This site on a NUMOD4 motif-containing HNH endonuclease from the Bacillus cereus group poses a problem of mixed chemistry. Aromatic and aliphatic side chains lie among lysines, arginines, glutamates and exposed loop backbone, so a binder has to cover nonpolar surface without leaving buried polar groups unpaired. The binder here is an antibody Fv.

Target: MKEQWREIAGFEGYYVSDLGNVKGRRGTILKQQLNDATGYYHVNIRKDGKPRTNTIHRLVAEAFLPEIEGKPQVNHKDGDKTNNNIENLEWVSASENRKHAYANGLIRNIEERSIKAGIGARNNLGKKVILTHKDGRVLTFDSIRQAADEMNLDRRTLMRVAQKKKNYNSIKGYKVELV

Starting design: VH: DVQLQESGPSLVKPSQTLSLTCSVTGDSVARGMWSWIRKFPGNRLEYMGYVFGDGDKFYNPSLKSRISITRDTSKNQYYLDLNSVTTEDTATYYCANGGLYYWGQGTLVTVSA VL: DIVLTQSPATLSVTPGNSVSLSCRASQSINKYLHWYQQKSHESPRLLIKYATTLESGIPSRFSGSGSGTDFTLSINSVETEDFGMYFCQQSYSNNYTFGGGTKLEIK

Folding the sequences together gives this model.
């Protein structure tokens, strides 16, 4: 397991790794910035003295993933836009990307509903569990235990993903929400 | 303009350490990526390794325990040390920047008893 | 290691004619293939980066093509200054490798 570095084509002296790190002309890892509107991380790197904004996921995919005809977009497999490891990235079509975005929109609608209705239901044992797969599947369960049993998932890991613990962003491609 | 120049002994005895210096002008060894390459008799080129500005390094696995690449930012130089040399290490040694855009002129090192 | 195989080993040409030099990789290296020229008693000189991008200051008679495993360096209307060794090099892996070279010589 060795971090692989490739020079970013067109940006002499800048390198991107298969773990999603970028090194600048100083040979040090650049701080990445979050774009609040898109949720994507990016860096500003220079070409011909001019700064250019580049999203990390595209830099990684362009450097490391073979291009696929008809699939010009880059998707985060686990739905976590902060996870730019090569293993979490894939080229997708616009249709595939829309399916993933629709699932995320459904999750937001359910969250808004749950907030409005949840004033009377504060016990995690009474909350429903929603699993949203990156491919658009949405599964609903009456409890964490039921979800774990029916999906053959580790219950502890499932709860950590549901609680949004650091580094627990998804499980088997599912985002987890308590409603 | 970036310029690189190798310096060091032209003759090294077997089992000794080959030590070369690359002097850089027009850029700083404190940043970027800096490489060593060698060319054997018969025109075979071998990449030896690099050092990044933050000290991160890569060495060719064929050389792994024998090679060290270091730098001195105050002198704007970086170095190659190759331990336990044999006659098979006879080659022209080049320093170059990370993308191999700029190369030194090369220095022939002969390993002979 | 990623092996780069260059062919032919030697290519004899009369100035004014065009030539193509081949480099094949043992696995896909996407576009991470670069071409160098080395004349006698000189250091390698970068000609082409990323398979197709002509380096600044290199004559337009040089061009590169290919991706994946098969790459070609083309010289349109060879000039006497073009004779020498040509090497391909991959940067797909941290462990860069070079091809064995093609010698371009006068016929």
């Amino acid at each position: 397991m060795k971090e692989q570095w490739r020079e970013i084509a067109g940006f002499e002296g800048y390198y991107v790794s298969d773990l999603g790190n970028v090194k600048g002309r100083r040979g040090t890892i650049l701080k990445q910035q979050l774009n609040d509107a898109t949720g994507y991380y990016h860096v500003n790197i220079r070409k011909d003295g001019k700064p250019r904004t580049n999203t990390i996921h595209r830099l990684v995919a362009e450097a490391f993933l073979p291009e696929i005809e008809g699939k010009p977009q880059v998707n985060h497999k686990d739905g976590d836009k902060t996870n730019n490891n090569i293993e979490n990235l894939e080229w997708v079509s616009a249709s595939e990307n829309r399916k993933h975005a629709y699932a995320n929109g459904l999750i937001r609608n359910i969250e808004e509903r749950s907030i409005k209705a949840g004033i009377g239901a504060r016990n995690n044992l009474g909350k429903k569990v929603i699993l949203t797969h990156k491919d658009g599947r949405v599964l609903t369960f009456d409890s964490i235990r039921q979800a774990a049993d029916e999906m053959n998932l580790d219950r502890r890991t499932l709860m950590r993903v549901a609680q949004k613990k650091k580094n627990y962003n998804s499980i088997k491609g599912y985002k987890v929400e308590l409603v | 303009d970036v310029q690189l120049q190798e310096s060091g002994p032209s003759l090294v005895k077997p089992s000794q350490t080959l030590s070369l210096t690359c002097s850089v002008t027009g850029d700083s060894v404190a940043r970027g990526m800096w490489s060593w390459i060698r060319k054997f008799p018969g025109n075979r080129l071998e990449y030896m390794g690099y050092v990044f500005g933050d000290g991160d390094k890569f060495y060719n696995p064929s050389l792994k325990s024998r090679i060290s690449i270091t730098r001195d930012t105050s002198k704007n130089q970086y170095y190659l040390d190759l331990n336990s040399v044999t006659t098979e290490d006879t080659a022209t040694y080049y320093c170059a920047n990370g993308g191999l855009y700029y190369w030194g002129q090369g220095t022939l090192v002969t390993v002979s008893a | 290691d990623i092996v780069l195989t260059q062919s032919p080993a030697t290519l004899s040409v009369t100035p004014g004619n065009s030539v193509s030099l081949s480099c094949r990789a043992s696995q896909s290296i996407n576009k991470y293939l670069h071409w160098y020229q080395q004349k006698s008693h000189e250091s390698p000189r970068l000609l082409i980066k990323y398979a197709t991008t002509l380096e600044s200051g290199i004559p337009s008679r040089f061009s590169g093509s290919g991706s994946g495993t098969d790459f070609t360096l083309s010289i349109n209307s060879v000039e006497t200054e073009d004779f020498g060794m040509y090497f391909c090099q991959q940067s797909y892996s941290n462990n860069y490798t070079f091809g064995g070279g093609t010698k371009l010589e006068i016929k």

Every structure and every change in binding comes from computational prediction, and none is measured. Numbering is sequential along each chain and follows no antibody scheme. Binder residues are labelled heavy or light, and all others belong to the target. Each mutant is made from, and compared with, the best design so far, called the incumbent.

## Mutant 1

Heavy F52→S/light Y32→M replaces two aromatic side chains. Heavy F52, in CDR-H2, lies against target W5, Y15 and K23, while light Y32, in CDR-L1, rests on R6 and A63.

The pair is predicted to weaken binding greatly, and the starting design remains the incumbent. No reliable bound arrangement emerges. Lost ring packing is a plausible cause, though neither mutation can be blamed alone.

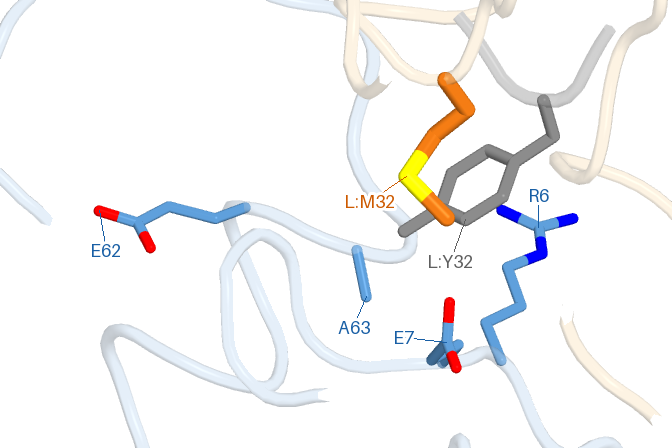
Light Y32→M, with the old side chain gray, the new one orange, and target R6, E7, E62 and A63 blue. Dashes in these pictures mark polar contacts in a single prediction; a bond that most other predictions lack is treated as absent in the text.

## Mutant 2

Heavy K57→T shortens a CDR-H2 residue that has no consistent contact with the target.

With this mutation, binding would probably be about the same, so the incumbent stays. The backbone of heavy T57 hydrogen-bonds to target K2. Elsewhere, R25 gains packing from heavy R31 and loses its backbone bond to heavy G32. These small changes may offset one another.

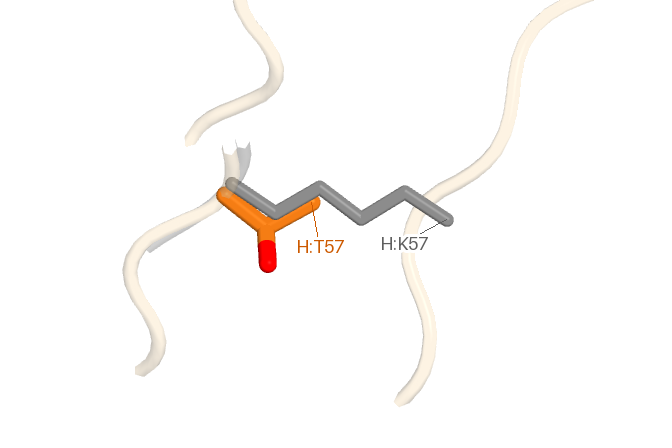
Heavy K57→T, with no target residue near enough to be drawn.

## Mutant 3

The mutations are heavy D54→E/light Y32→L/light Y96→K. Heavy D54, in CDR-H2, forms a salt bridge with target K23, shares a backbone hydrogen bond with G27, and touches G27 and T28. Light Y32 covers R6 and A63, and light Y96, in CDR-L3, grazes Y15.

For predicted binding, the set is very harmful and is dropped. The complex is too uncertain to assign contacts. A longer acid may fit poorly beside K23, and two tyrosine rings are lost at the same time.

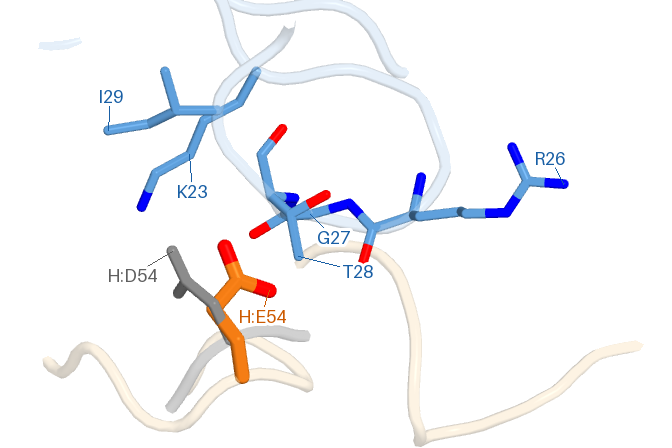
Heavy D54→E laid onto the incumbent's pose, beside target K23, R26, G27, T28 and I29.

## Mutant 4

Heavy R31→L/G53→H/Y101→K alters all three heavy CDRs. Heavy R31 leans on target R26, and heavy G53 brushes R26 and G27. Heavy Y101 hydrogen-bonds to E7 and lies against E7 and E12.

The predicted outcome is a large loss of affinity, and the incumbent stands. With no dependable pose, the reasons are guesses: histidine may crowd the target loop where glycine fits, and lysine may be a poor substitute for the tyrosine ring.

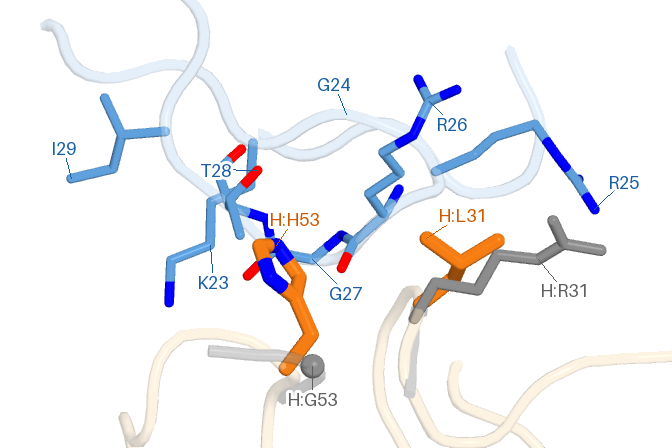
Heavy G53→H/R31→L laid onto the incumbent's pose, with target K23 through I29.

## Mutant 5

Heavy D27→E/Y50→F/G98→L changes residues at the margins of the interface. Heavy D27, in CDR-H1, makes no lasting contact. Heavy Y50, in CDR-H2, just reaches target W5, and heavy G98, in CDR-H3, just reaches Y15.

With these mutations, affinity will probably decrease, and none is kept. The mutant has no well-defined placement on the target. The sparse original contacts do not explain this, although leucine in place of glycine could distort CDR-H3.

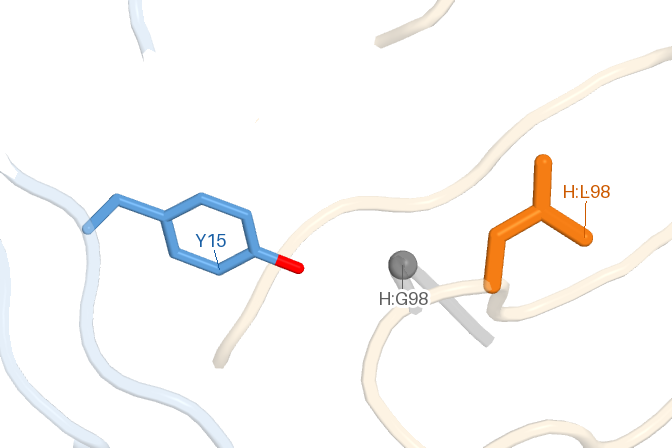
Heavy G98→L next to target Y15.

## Mutant 6

The mutations are heavy D56→N/heavy F58→Y/light Y92→F. In CDR-H2, heavy D56 forms a salt bridge with target K23, and heavy F58 has no regular partner. Light Y92, in CDR-L3, lies on R6 and hydrogen-bonds to it through the backbone.

The combination is predicted to favor complex formation strongly, and it becomes the incumbent. Light F92 keeps the backbone bond and now sits against A63, F64, L65 and P66. Nearby, light S28 meets P66, and light N30 hydrogen-bonds to the backbone of L65 and E67. Heavy N56 trades the salt bridge for contact with K2, while heavy Y58 still has no partner. Heavy G32 and heavy D54 lose backbone bonds to R25 and G27, respectively, and heavy D54 leaves T28.

Removing the hydroxyl may let the ring at light 92 settle onto a nonpolar patch and draw CDR-L1 closer, but this mutant does not separate the three mutations.

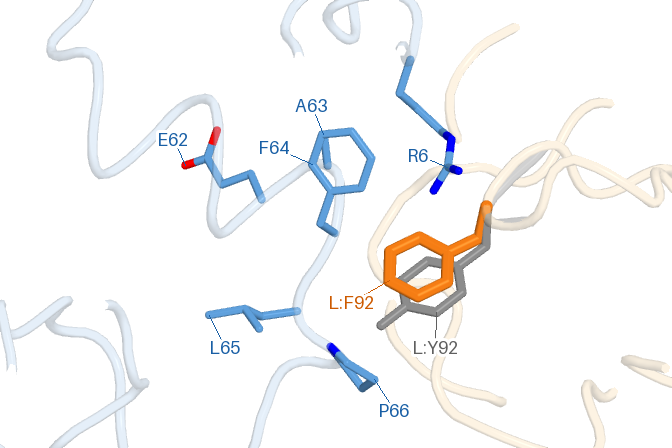
Light Y92→F, with the old binder laid onto the new pose, among target R6 and E62 through P66.

## Mutant 7

Light F92→Q puts a polar amide in place of the ring that covers target A63 through P66, at the position whose backbone bonds to R6.

The mutation sharply weakens predicted binding, so light F92 is retained. No trustworthy pose is found. As a single change, this shows that the side chain matters, probably because flexible, polar glutamine cannot supply a flat hydrophobic face.

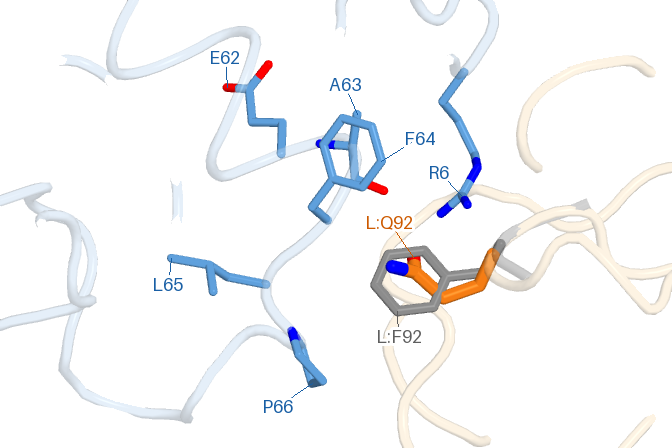
Light F92→Q laid onto the incumbent's pose, with target R6 and E62 through P66.

## Mutant 8

Heavy Y101→K/light S93→W changes both third CDRs. Heavy Y101 lies across target E7 and E12 and hydrogen-bonds to E7, while light S93 only skims R6.

With both in place, binding would probably be severely compromised, and the incumbent stays. Heavy K101 loses E7 and hardly reaches E12. Light W93 does lie against R6, but light N94 loses a hydrogen bond to that arginine. Lysine forms no salt bridge despite the nearby glutamates, which suggests that shape matters more than charge here, though the bulky tryptophan may share the blame.

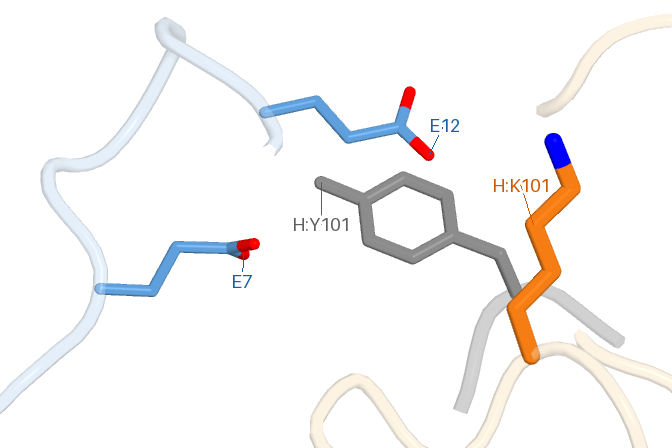
Heavy Y101→K beside target E7 and E12.

## Mutant 9

Light S28→V replaces a small polar CDR-L1 residue that touches target P66.

For modelled binding, the mutation is beneficial, and it joins the incumbent. Light V28 contacts the same proline, and the gain comes despite the loss of the hydrogen bond from light N94 to R6. Valine's branched hydrocarbon probably matches the proline ring better than a hydroxyl does.

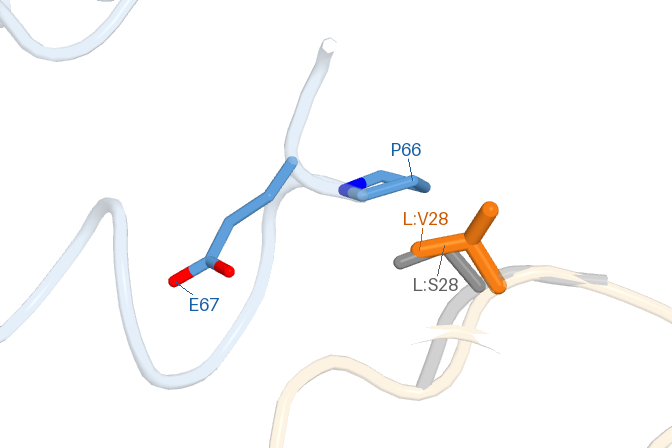
Light S28→V beside target P66 and E67.

## Mutant 10

The mutations are heavy Y102→N/light V28→D/light Y50→F. Heavy Y102, in CDR-H3, grazes target E12, and light V28 rests on P66. Light Y50, in CDR-L2, hydrogen-bonds to E7 and covers A9.

The prediction is a large loss of affinity, and the set is discarded. Heavy N102 and light D28 make no stable contact, and light F50 keeps A9 but lacks the hydroxyl to bond with E7. The binder shifts: heavy G32 and heavy D54 gain contacts along R25, G27 and T28, while light N30 loses E67 and light Y32 loses A9. The light chain's hold seems to loosen, perhaps through both the missing hydroxyl and the charge placed beside P66.

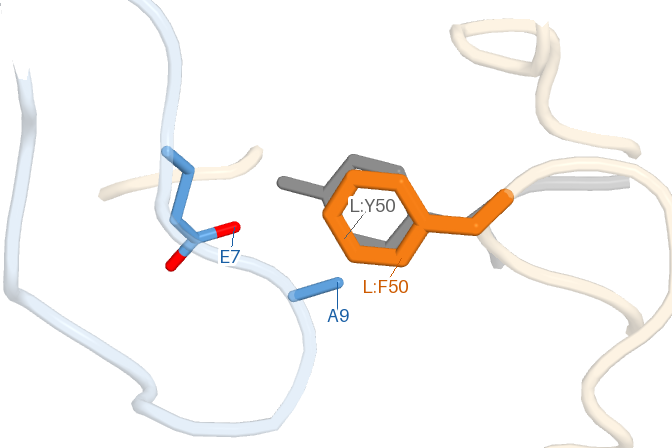
Light Y50→F, with the old binder laid onto the new pose, near target E7 and A9.

## Mutant 11

Light F92→K/S93→G changes neighbors in CDR-L3. Light F92 spans target A63 through P66 and has a backbone bond to R6, which light S93 touches only lightly.

After these mutations, affinity will probably fall steeply, so the incumbent is unchanged. Light K92 keeps the R6 bond, touches A63 and F64, and hydrogen-bonds to their backbone, but no longer covers L65 or P66. Light G93 still skims R6, and light N94 regains its bond there. The added hydrogen bonds apparently cannot replace nonpolar packing, and glycine may also loosen the loop.

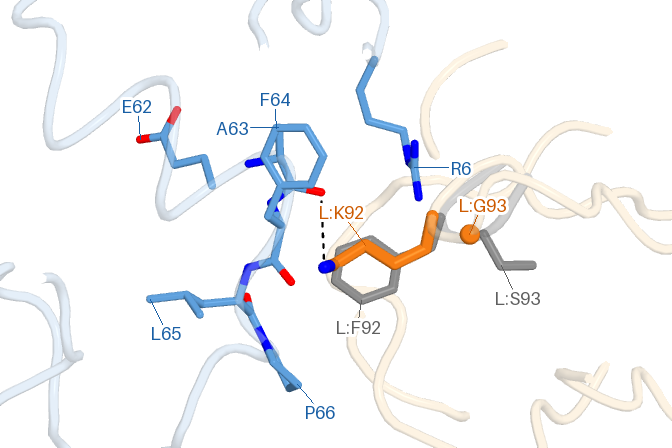
Light F92→K/S93→G with target R6 and E62 through P66.

## Mutant 12

Heavy K57→T recurs, now in a background where this CDR-H2 lysine just brushes target K2.

The mutation likely leaves complex formation essentially unaffected and is not carried forward. Heavy T57 again makes a backbone hydrogen bond to K2. In both backgrounds, this contact near the target's N-terminus seems to add little.

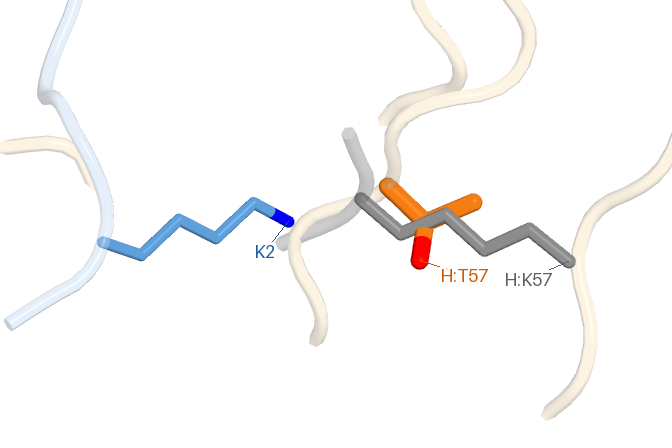
Heavy K57→T beside target K2.

## Mutant 13

Heavy N56→D/light V28→S/light F92→Y restores three starting residues. In the incumbent, heavy N56 touches and hydrogen-bonds to target K2, light V28 meets P66, and light F92 covers A63 through P66 while bonding to R6.

The reversion greatly weakens computed binding and is rejected. No convincing pose remains. This mutant differs from the start only by heavy F58→Y, so that mutation alone seems unable to deliver the earlier gain. Returning two hydroxyls to the area around P66 is a plausible cost, though heavy N56→D may contribute.

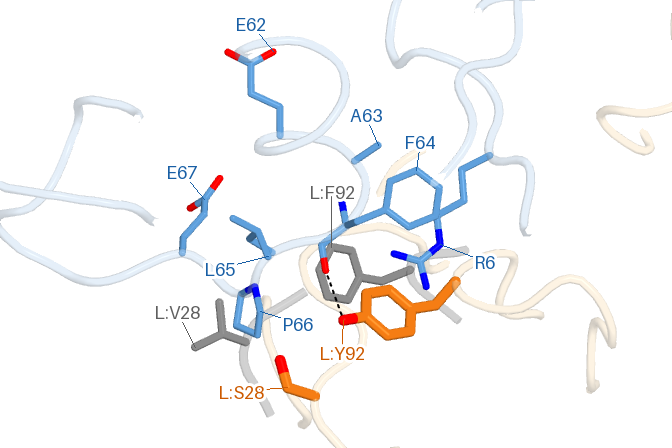
Light F92→Y/V28→S with target R6 and E62 through E67.

## Mutant 14

Heavy M33→F/F52→W enlarges two side chains that meet target Y15. Heavy M33 is in CDR-H1, and heavy F52, in CDR-H2, also touches W5 and K23.

With this pair, binding would probably be improved, and the mutant becomes the incumbent. Both new rings lie against Y15, and heavy W52 keeps K23 but not W5. Heavy D27 gains a salt bridge with R25, which heavy R31 now touches and bonds through its backbone. Heavy D54 loses its salt bridge with K23. Broader rings may enclose Y15 better and bring CDR-H1 toward R25, but the credit cannot be divided.

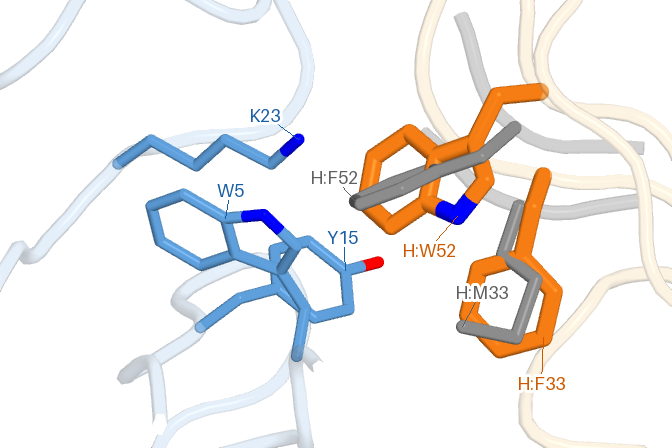
Heavy F52→W/M33→F with target W5, Y15 and K23.

## Mutant 15

The mutations are heavy F33→V/light V28→M/light Y50→V. Heavy F33 rests on target Y15 and light V28 on P66, while light Y50 covers A9 and hydrogen-bonds to E7.

For predicted binding, the set is very damaging, and the incumbent holds. The pose is too uncertain to read. Valine lacks the reach of either ring and has no hydroxyl for E7, which could explain the loss. The effect of the methionine is unresolved.

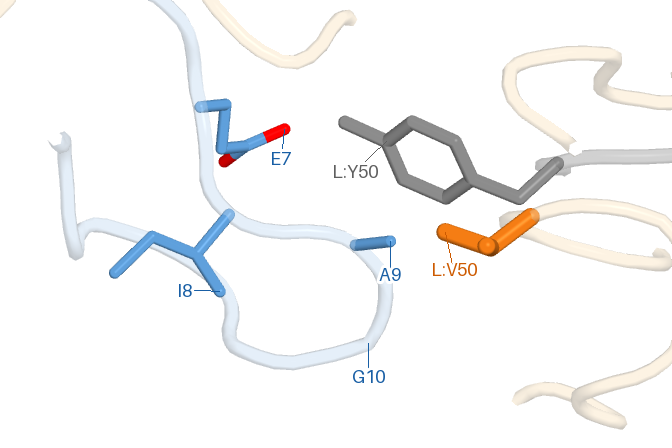
Light Y50→V with target E7, I8, A9 and G10.

## What the target favors

The best design is mutant 14, which carries heavy M33→F/F52→W/D56→N/F58→Y and light S28→V/Y92→F. It is predicted to bind far better than the start, with a confidently modelled interface.

Final design: VH: DVQLQESGPSLVKPSQTLSLTCSVTGDSVARGFWSWIRKFPGNRLEYMGYVWGDGNKYYNPSLKSRISITRDTSKNQYYLDLNSVTTEDTATYYCANGGLYYWGQGTLVTVSA VL: DIVLTQSPATLSVTPGNSVSLSCRASQVINKYLHWYQQKSHESPRLLIKYATTLESGIPSRFSGSGSGTDFTLSINSVETEDFGMYFCQQSFSNNYTFGGGTKLEIK

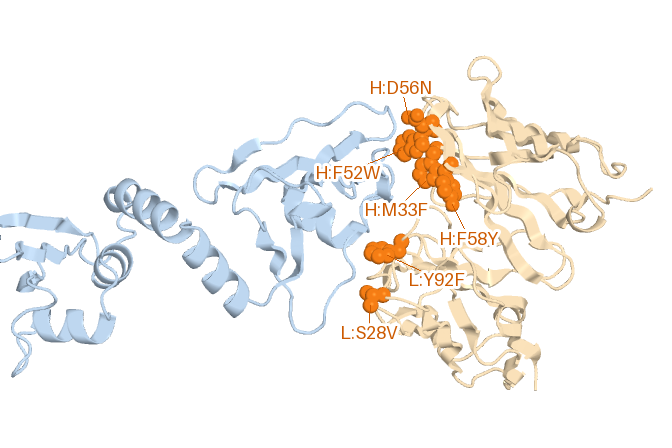
The whole final complex, with the target pale blue, the binder pale orange, and side chains that differ from the start as orange spheres.

The predictions favor nonpolar side chains against target A63 through P66: phenylalanine at light 92 and valine at light 28, each supported by a single-mutation comparison. Light N30 complements them by hydrogen-bonding to the backbone of E62, L65 and E67. Around Y15 and K23, large aromatics at heavy 33 and 52 are favored as a pair, with heavy D27, R31 and G32 engaging target R25 alongside.

Around E7, the predictions favor keeping three tyrosines, although the evidence comes only from combined mutations. Heavy Y101 and light Y50 hydrogen-bond to E7 while covering E12 and A9, respectively, and light Y32 bonds to the E7 backbone while resting on R6 and A63.

The changes to avoid, on these predictions, are polar or charged side chains at light 92 and 28, smaller replacements for the interface rings, and lysine at heavy 101 merely because glutamates are near. An extra bond to K2 from heavy 57 offers little, and salt bridges to K23 can be lost in designs that improve. The modelled site prefers close aromatic and aliphatic packing, with hydroxyls where they have a hydrogen-bond partner.